Reading a minibinder interface on a bacterial NIPSNAP domain

The binder covers a patch of a bacterial NIPSNAP domain-containing protein where helices, strands and loops meet, mixing aromatic, aliphatic and charged side chains.

Target: MSIVELRQYTLRPGARETLIGLFEREFVVGQHAVGITVGGRFRDLDDPDRFVWLRAFPDMAHRRRALEAFYTGPVWRKYRDAANATMVDSDDVLLLRGPCFDAEPGTREVVATICRPSDAAAFDAYAARHLRSGHALHRTEHAANDYPLLPVRTGQDVRVWFGPAEPPPWPIQRLRLEPVTT

Starting binder: VLVLRPRRFDEFARRFLEKRGFRLLDDLRFVHADVDVDLEDGEHELRTPQGVMRVDARRRDGEIDVDLDYPI

In silico complex, binder last:
């Protein structure tokens, strides 16, 4: 289990592929170089201006150090203006505990489900009936955000998983995702 | 009271600043009523009650132009 960010960018109309190209060429390698694990990268199939991706860290202390290293480092400094030019909003971030998910090679679509259960026992009962290890289940990391230059969504206790299952009774978002192919 | 004039003025810059407690004035200026710092030229980590941001400030005729770092 690791610290995971589920990040949902809203791009300017027509700019999503520009962001994806830059991200795949420069930001994946740049993040790996400072100890960040970059997980799946996805197009939202229902919103042509949204890009969804994951990154992971061993724990919160490693997250803070790695983010500082990347966002003060040469890759970010060189390419930040180009990345920002594609952007409308980058602050839709869930801070989670779970595995660093990526789809299997050849996957054409994966569904991500985000829900906010009424209580943990109700969710555990749902998960015992309907979720398997292949769903890559995540839950909210409640530790304070120790890298506040990058905000995260707060005030919610969510569960996130990937792949098909019986719809949960407390859904808040469902994403139909196409893996980025490079 | 801190008044900034960002070099970039579009929907992303507006959203970024508003989430950090700034409000748009006329003429591409943003104000934070509760931040009272004197930014010299150069890079700063600016803290507000609503968030943190990294700025490269240039003072011009009593105004502060900023180039914001928008980490994503």
């Amino acid at each position: 289990m690791s610290i995971v960010e589920l990040r949902q960018y809203t791009l300017r109309p027509g700019a999503r592929e520009t962001l994806i190209g830059l991200f795949e060429r420069e930001f994946v390698v740049g993040q790996h170089a400072v100890g960040i694990t970059v997980g799946g990268r996805f197009r939202d199939l229902d919103d042509p201006d949204r890009f969804v991706w994951l990154r992971a860290f061993p724990d919160m202390a490693h997250r803070r150090r790695a983010l500082e290293a990347f966002y003060t480092g040469p890759v970010w400094r060189k390419y930040r203006d180009a990345a920002n030019a594609t952007m409308v909003d980058s602050d839709d971030v869930l801070l989670l505990r779970g595995p660093c998910f990526d789809a299997e090679p050849g996957t054409r679509e994966v569904v991500a489900t985000i829900c906010r259960p009424s209580d943990a026992a109700a969710f555990d009962a749902y998960a015992a009936r309907h979720l398997r290890s292949g769903h890559a289940l995540h839950r909210t990391e409640h530790a304070a955000n120790d890298y506040p230059l990058l905000p995260v969504r707060t005030g919610q206790d969510v569960r996130v998983w990937f792949g098909p299952a019986e719809p949960p009774p407390w859904p808040i978002q469902r994403l139909r995702l196409e893996p980025v192919t490079t | 009271v801190l008044v900034l004039r960002p070099r970039r003025f579009d929907e992303f810059a507006r959203r970024f600043l508003e989430k950090r407690g700034f409000r748009l004035l006329d003429d591409l200026r943003f104000v934070h009523a509760d931040v009272d710092v004197d930014l010299e030229d150069g890079e700063h980590e600016l803290r507000t009650p609503q968030g943190v941001m990294r700025v490269d400030a240039r003072r011009r005729d009593g105004e502060i132009d900023v180039d914001l770092d928008y980490p994503i």

All structures and binding effects here come from computation, not experiment. Each trial alters the parent, the best design so far, which stays unless replaced. Changed residues belong to the binder, and their contact partners to the target.

1. Q: Lys19 forms salt bridges with target Asp89 and Asp91, while Pro71 rests against target Tyr71, Leu149 and Leu150. What does K19S+P71L do? A: Predicted affinity is lower. Leu71 adds Tyr147, but Ser19 holds no lasting contact, so the lost charge pairing may outweigh the extra packing.

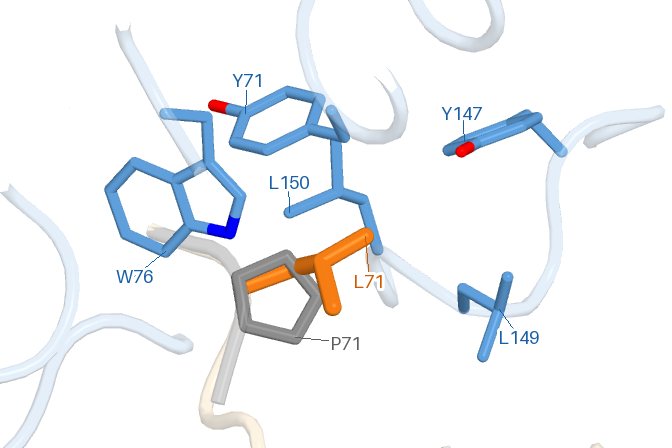
P71L beside target Tyr71, Tyr147, Leu149 and Leu150, with the old side chain gray, the new one orange and target residues blue. Dashes in these pictures mark polar contacts in a single prediction; a bond that most other predictions lack is treated as absent in the text.

2. Q: Arg15 touches target Val88 and pairs with Asp89; Pro71 meets the tyrosine and leucines. How does R15Y+P71W fare? A: It ranks far lower, with no reliable placement on the target. Losing the charge or crowding in tryptophan could be responsible.

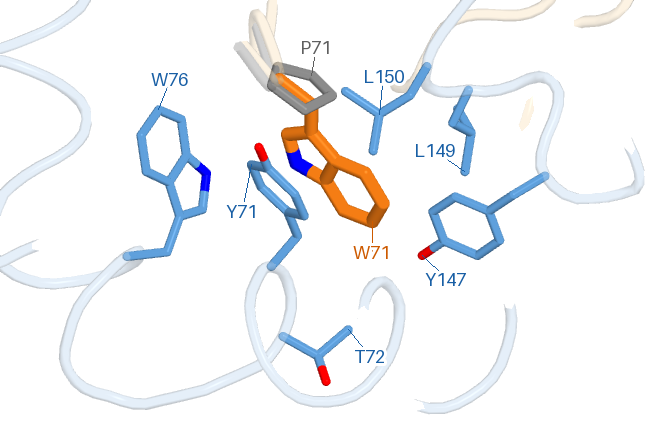
P71W near target Tyr71, Trp76, Tyr147, Leu149 and Leu150.

3. Q: Arg20 pairs with target Asp91. Terminal Ile72 nestles among Tyr9, Trp76, Met87 and Ser90, its backbone hydrogen-bonding to Arg7, Tyr9 and Tyr71. What follows from R20D+I72V? A: The modelled interface deteriorates sharply. Asp20 loses the salt bridge and may repel Asp91. Val72 keeps its packing partners but drops the Arg7 bond.

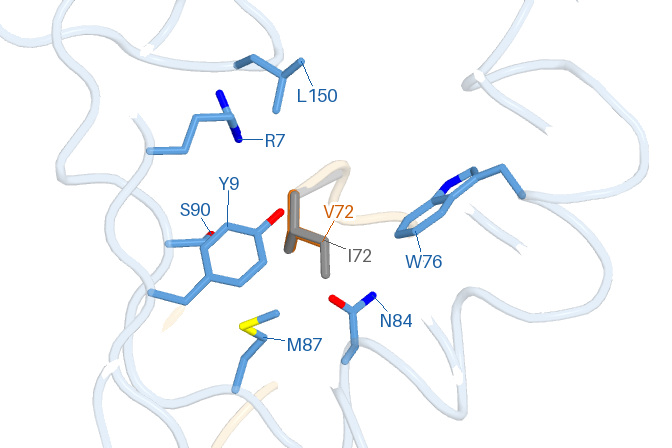
I72V among target Arg7, Tyr9, Trp76, Met87 and Ser90.

4. Q: Lys19 engages the target's aspartates, and Asp69 bonds to Trp76 and pairs with Arg80. What about K19I+D69I? A: The pair is predicted to be very damaging. Ile19 only grazes Asp91, and Ile69 merely leans on Arg80. Hydrocarbon side chains cannot form salt bridges, which probably explains the decline.

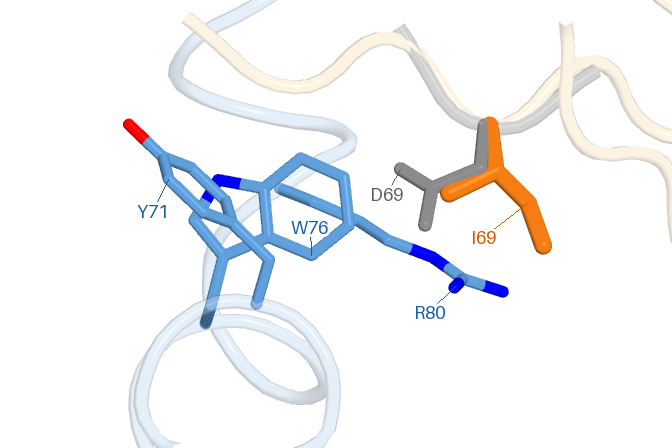
D69I beside target Trp76 and Arg80.

5. Q: Phe12 lies across target Asn84, Met87, Val88 and Asp89, and Ile72 occupies its pocket by Tyr9. How does F12M+I72V compare? A: It is predicted to bind worse. Met12 retains only Met87, and Val72 loses the backbone bond to target Tyr71. Both slimmer side chains may fill their sites less well.

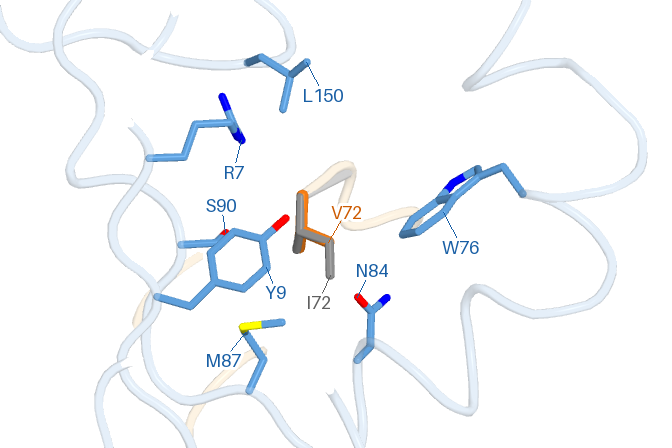
I72V near target Tyr9, Trp76, Met87 and Ser90.

6. Q: Asp10 brushes target Arg12, while Asp69 engages Trp76 and Arg80. Where does D10Q+D69I rank? A: Lower than the parent. Gln10 has no persistent partner, and Ile69 again touches Arg80 without the polar bonds. Removing acids near target arginines is a plausible cost.

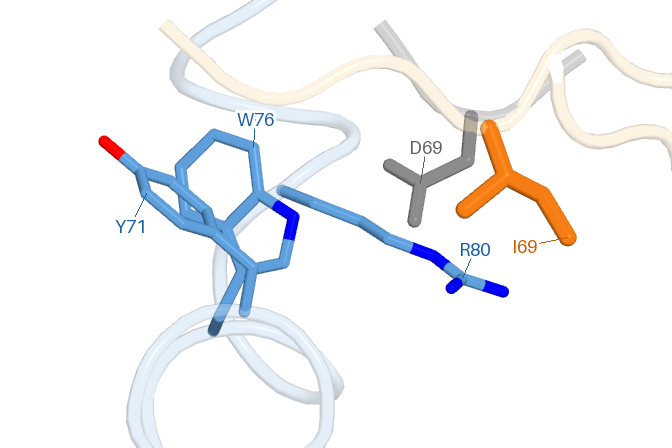
D69I with target Tyr71, Trp76 and Arg80.

7. Q: Met53 skims target Leu149, and Pro71 contacts target Tyr71, Leu149 and Leu150. What does M53F+P71F do? A: It is predicted to be advantageous and becomes the parent. Phe53 remains peripheral, whereas Phe71 adds Tyr147, and binder Ile72 now reaches Ala83. An aromatic ring likely suits this hydrophobic cluster, although neither change is tested alone.

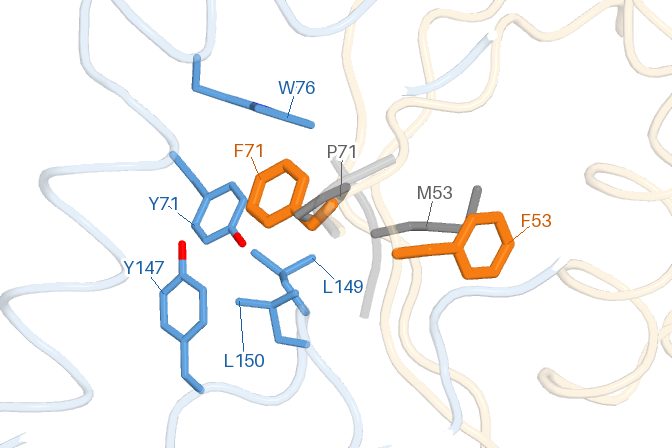
P71F and M53F with target Tyr71, Tyr147, Leu149 and Leu150.

8. Q: Asp10 lies at the fringe by target Arg12, as Glu45 does by Leu149. How does D10E+E45H fare? A: It ranks much lower, and its binding position is uncertain. Such faint original contacts do not explain the drop.

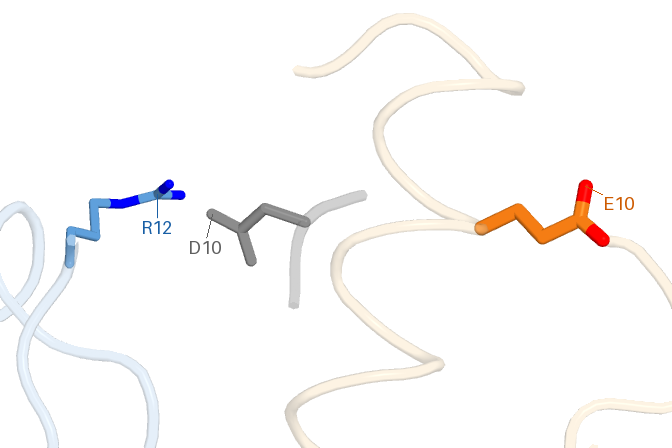
D10E near target Arg12, with the variant overlaid on the parent's pose.

9. Q: Phe12 spans target Asn84, Met87, Val88 and Asp89, and Tyr70 rests on Asn84. What happens with F12L+Y70D? A: Predicted affinity is far lower. Leu12 keeps just Asn84 and Met87, while Asp70 trades packing for a backbone hydrogen bond to Asn84. Removing both rings probably leaves this surface poorly covered.

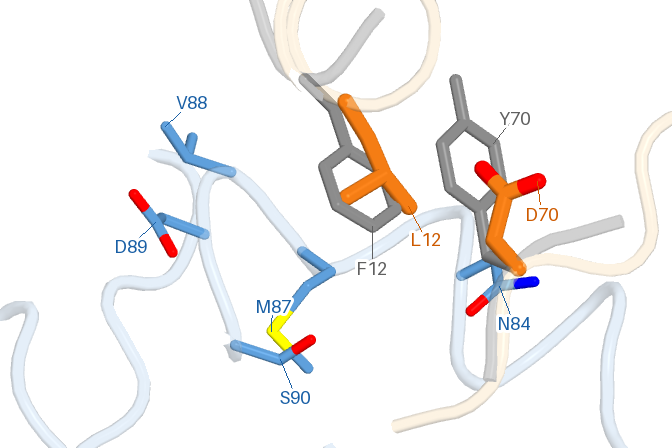
F12L and Y70D by target Asn84, Met87, Val88 and Asp89.

10. Q: Glu11 touches target Val88, beside the stretch Phe12 covers. What does E11P+F12R bring? A: It is predicted to be tolerated, ranking about level, so the parent stays. Pro11 loses contact, but Arg12 of the binder lies along Asn84, Met87 and Val88 and hydrogen-bonds to Asn84. Those bonds may compensate for the missing ring.

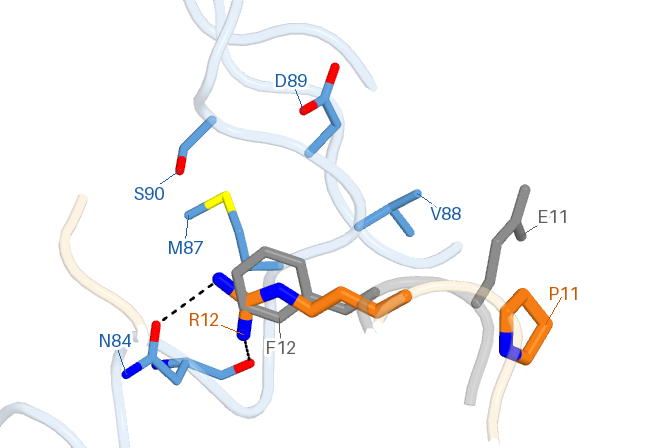
F12R and E11P by target Asn84, Met87 and Val88.

11. Q: Lys19 now pairs with target Asp89 and touches Asp91; Phe71 meets target Tyr71, Tyr147, Leu149 and Leu150. How does K19H+F71V compare? A: The modelled interface improves, and both changes carry forward. His19 hydrogen-bonds to Asp89 and still touches Asp91, while Val71 keeps only Tyr71 and Leu150. Histidine's fit against the acids may offset the reduced packing.

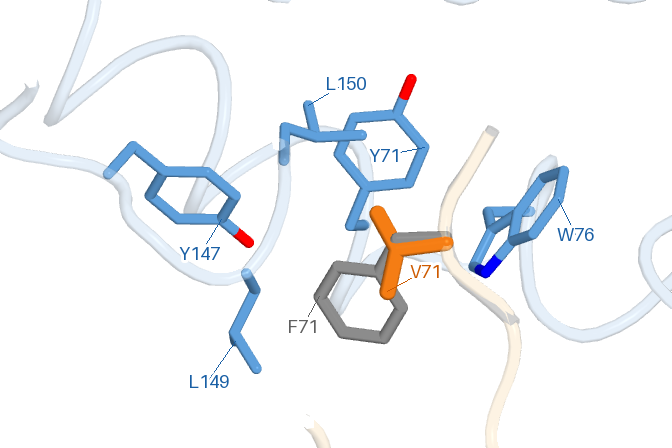
F71V near target Tyr71, Tyr147, Leu149 and Leu150.

12. Q: Glu11 contacts target Val88, and Phe12 covers Asn84, Met87 and Val88. What about E11S+F12M? A: It is predicted to bind much worse. Ser11 scarcely reaches target Arg12 or Val88, and Met12 loses Asn84. Thinner coverage is a likely cause.

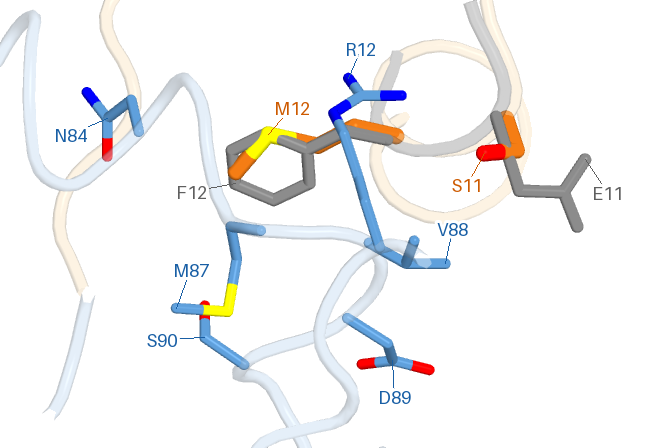
F12M and E11S by target Arg12, Asn84, Met87 and Val88.

13. Q: Arg20 forms a salt bridge with target Asp91, and Tyr70 lies against Asn84. What follows from R20N+Y70W? A: The design ranks far lower and lacks a dependable binding pose. Either the missing charge or the bulkier ring might be responsible.

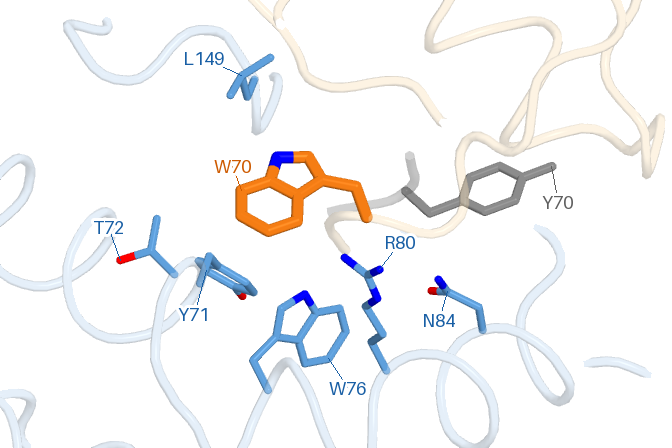
Y70W near target Trp76, Arg80 and Asn84.

14. Q: Phe53 grazes target Leu149, and Arg54 lies against it. How does F53Y+R54H fare? A: It is predicted to be strongly damaging. Tyr53 now rests on Leu149, but His54 has no stable partner, and binder Tyr70 loses its packing with Asn84. Arginine's long reach may matter here.

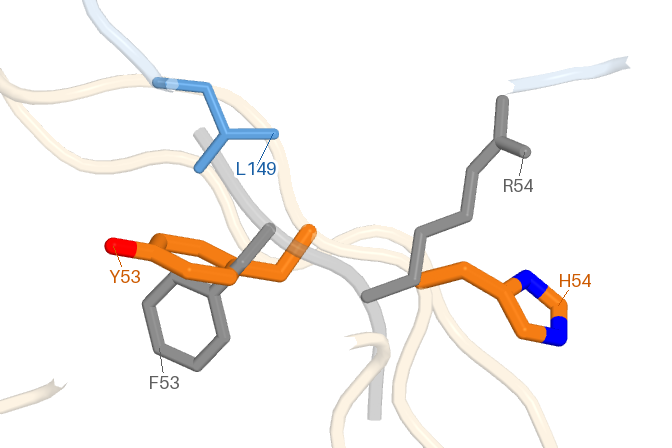
R54H and F53Y beside target Leu149, with the old binder overlaid on the new pose.

15. Q: Phe12 and Tyr70 both touch target Asn84, with Phe12 extending to Met87 and Val88. What does F12L+Y70P do? A: Predicted affinity is much lower. Leu12 keeps the same partners, and Pro70 touches Asn84 and bonds to it through the backbone. The contacts leave this result unexplained, though proline could constrain the binder's tail.

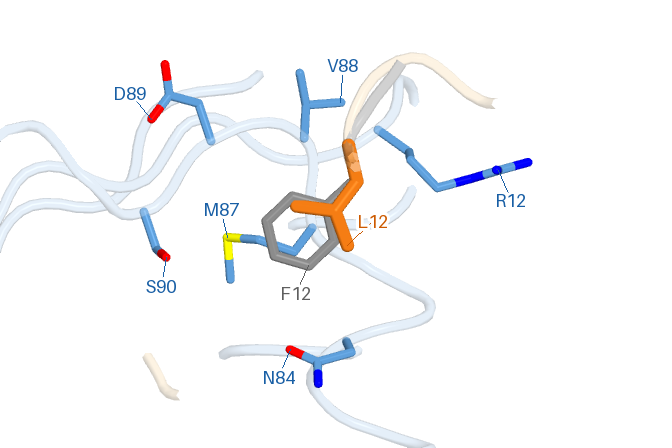
F12L by target Asn84, Met87 and Val88.

16. Q: Leu25 has no lasting target contact, and Val71 touches target Tyr71 and Leu150. How does L25E+V71F compare? A: It is predicted to bind better and becomes the parent. Glu25 also lacks a partner, while Phe71 regains Tyr147 and Leu149. Elsewhere, binder Val52 recovers Leu149, and His19 shifts its hydrogen bond to Asp91. Fuller hydrophobic packing is plausible, though Glu25 could contribute indirectly.

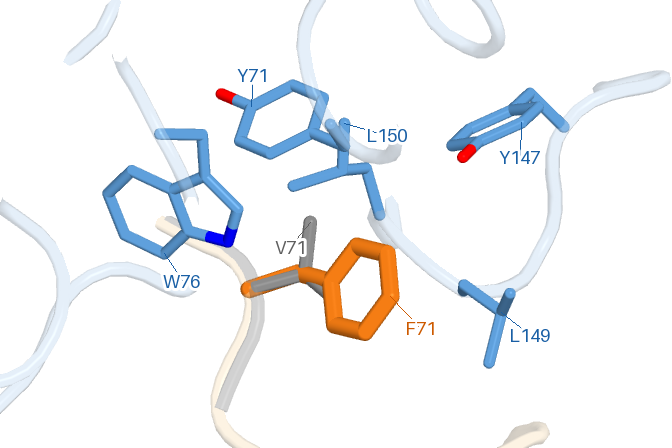
V71F among target Tyr71, Tyr147, Leu149 and Leu150.

The best design carries K19H+L25E+M53F+P71F and ranks far higher than the start, with a confidently modelled interface.

Final binder: VLVLRPRRFDEFARRFLEHRGFRLEDDLRFVHADVDVDLEDGEHELRTPQGVFRVDARRRDGEIDVDLDYFI

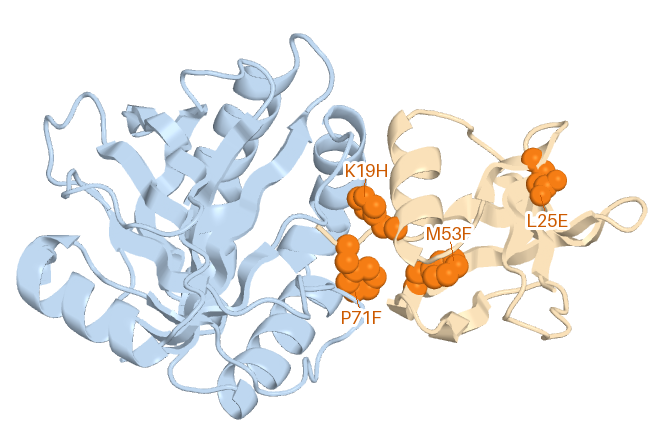
The final complex, with the target pale blue, the binder pale orange and side chains differing from the start as orange spheres.

The predictions favor a hydrophobic binder tail: Phe71 against target Tyr71, Tyr147, Leu149 and Leu150, and Ile72 among target Tyr9, Trp76, Ala83, Met87 and Ser90. Binder Val52 and Arg54 add cover over target Leu149. Around target Asn84, Met87 and Val88, they favor binder Tyr70 and Phe12, with arginine a possible alternative at 12.

They also favor complementary polar groups: binder Arg15, His19 and Arg20 facing target Asp89 and Asp91, and binder Asp10 and Asp69 facing target Arg12 and Arg80. Since every trial pairs changes, the cautions are tentative: avoid removing these partners, shortening Ile72, placing leucine or methionine at 12, or introducing tryptophan at 70 or 71.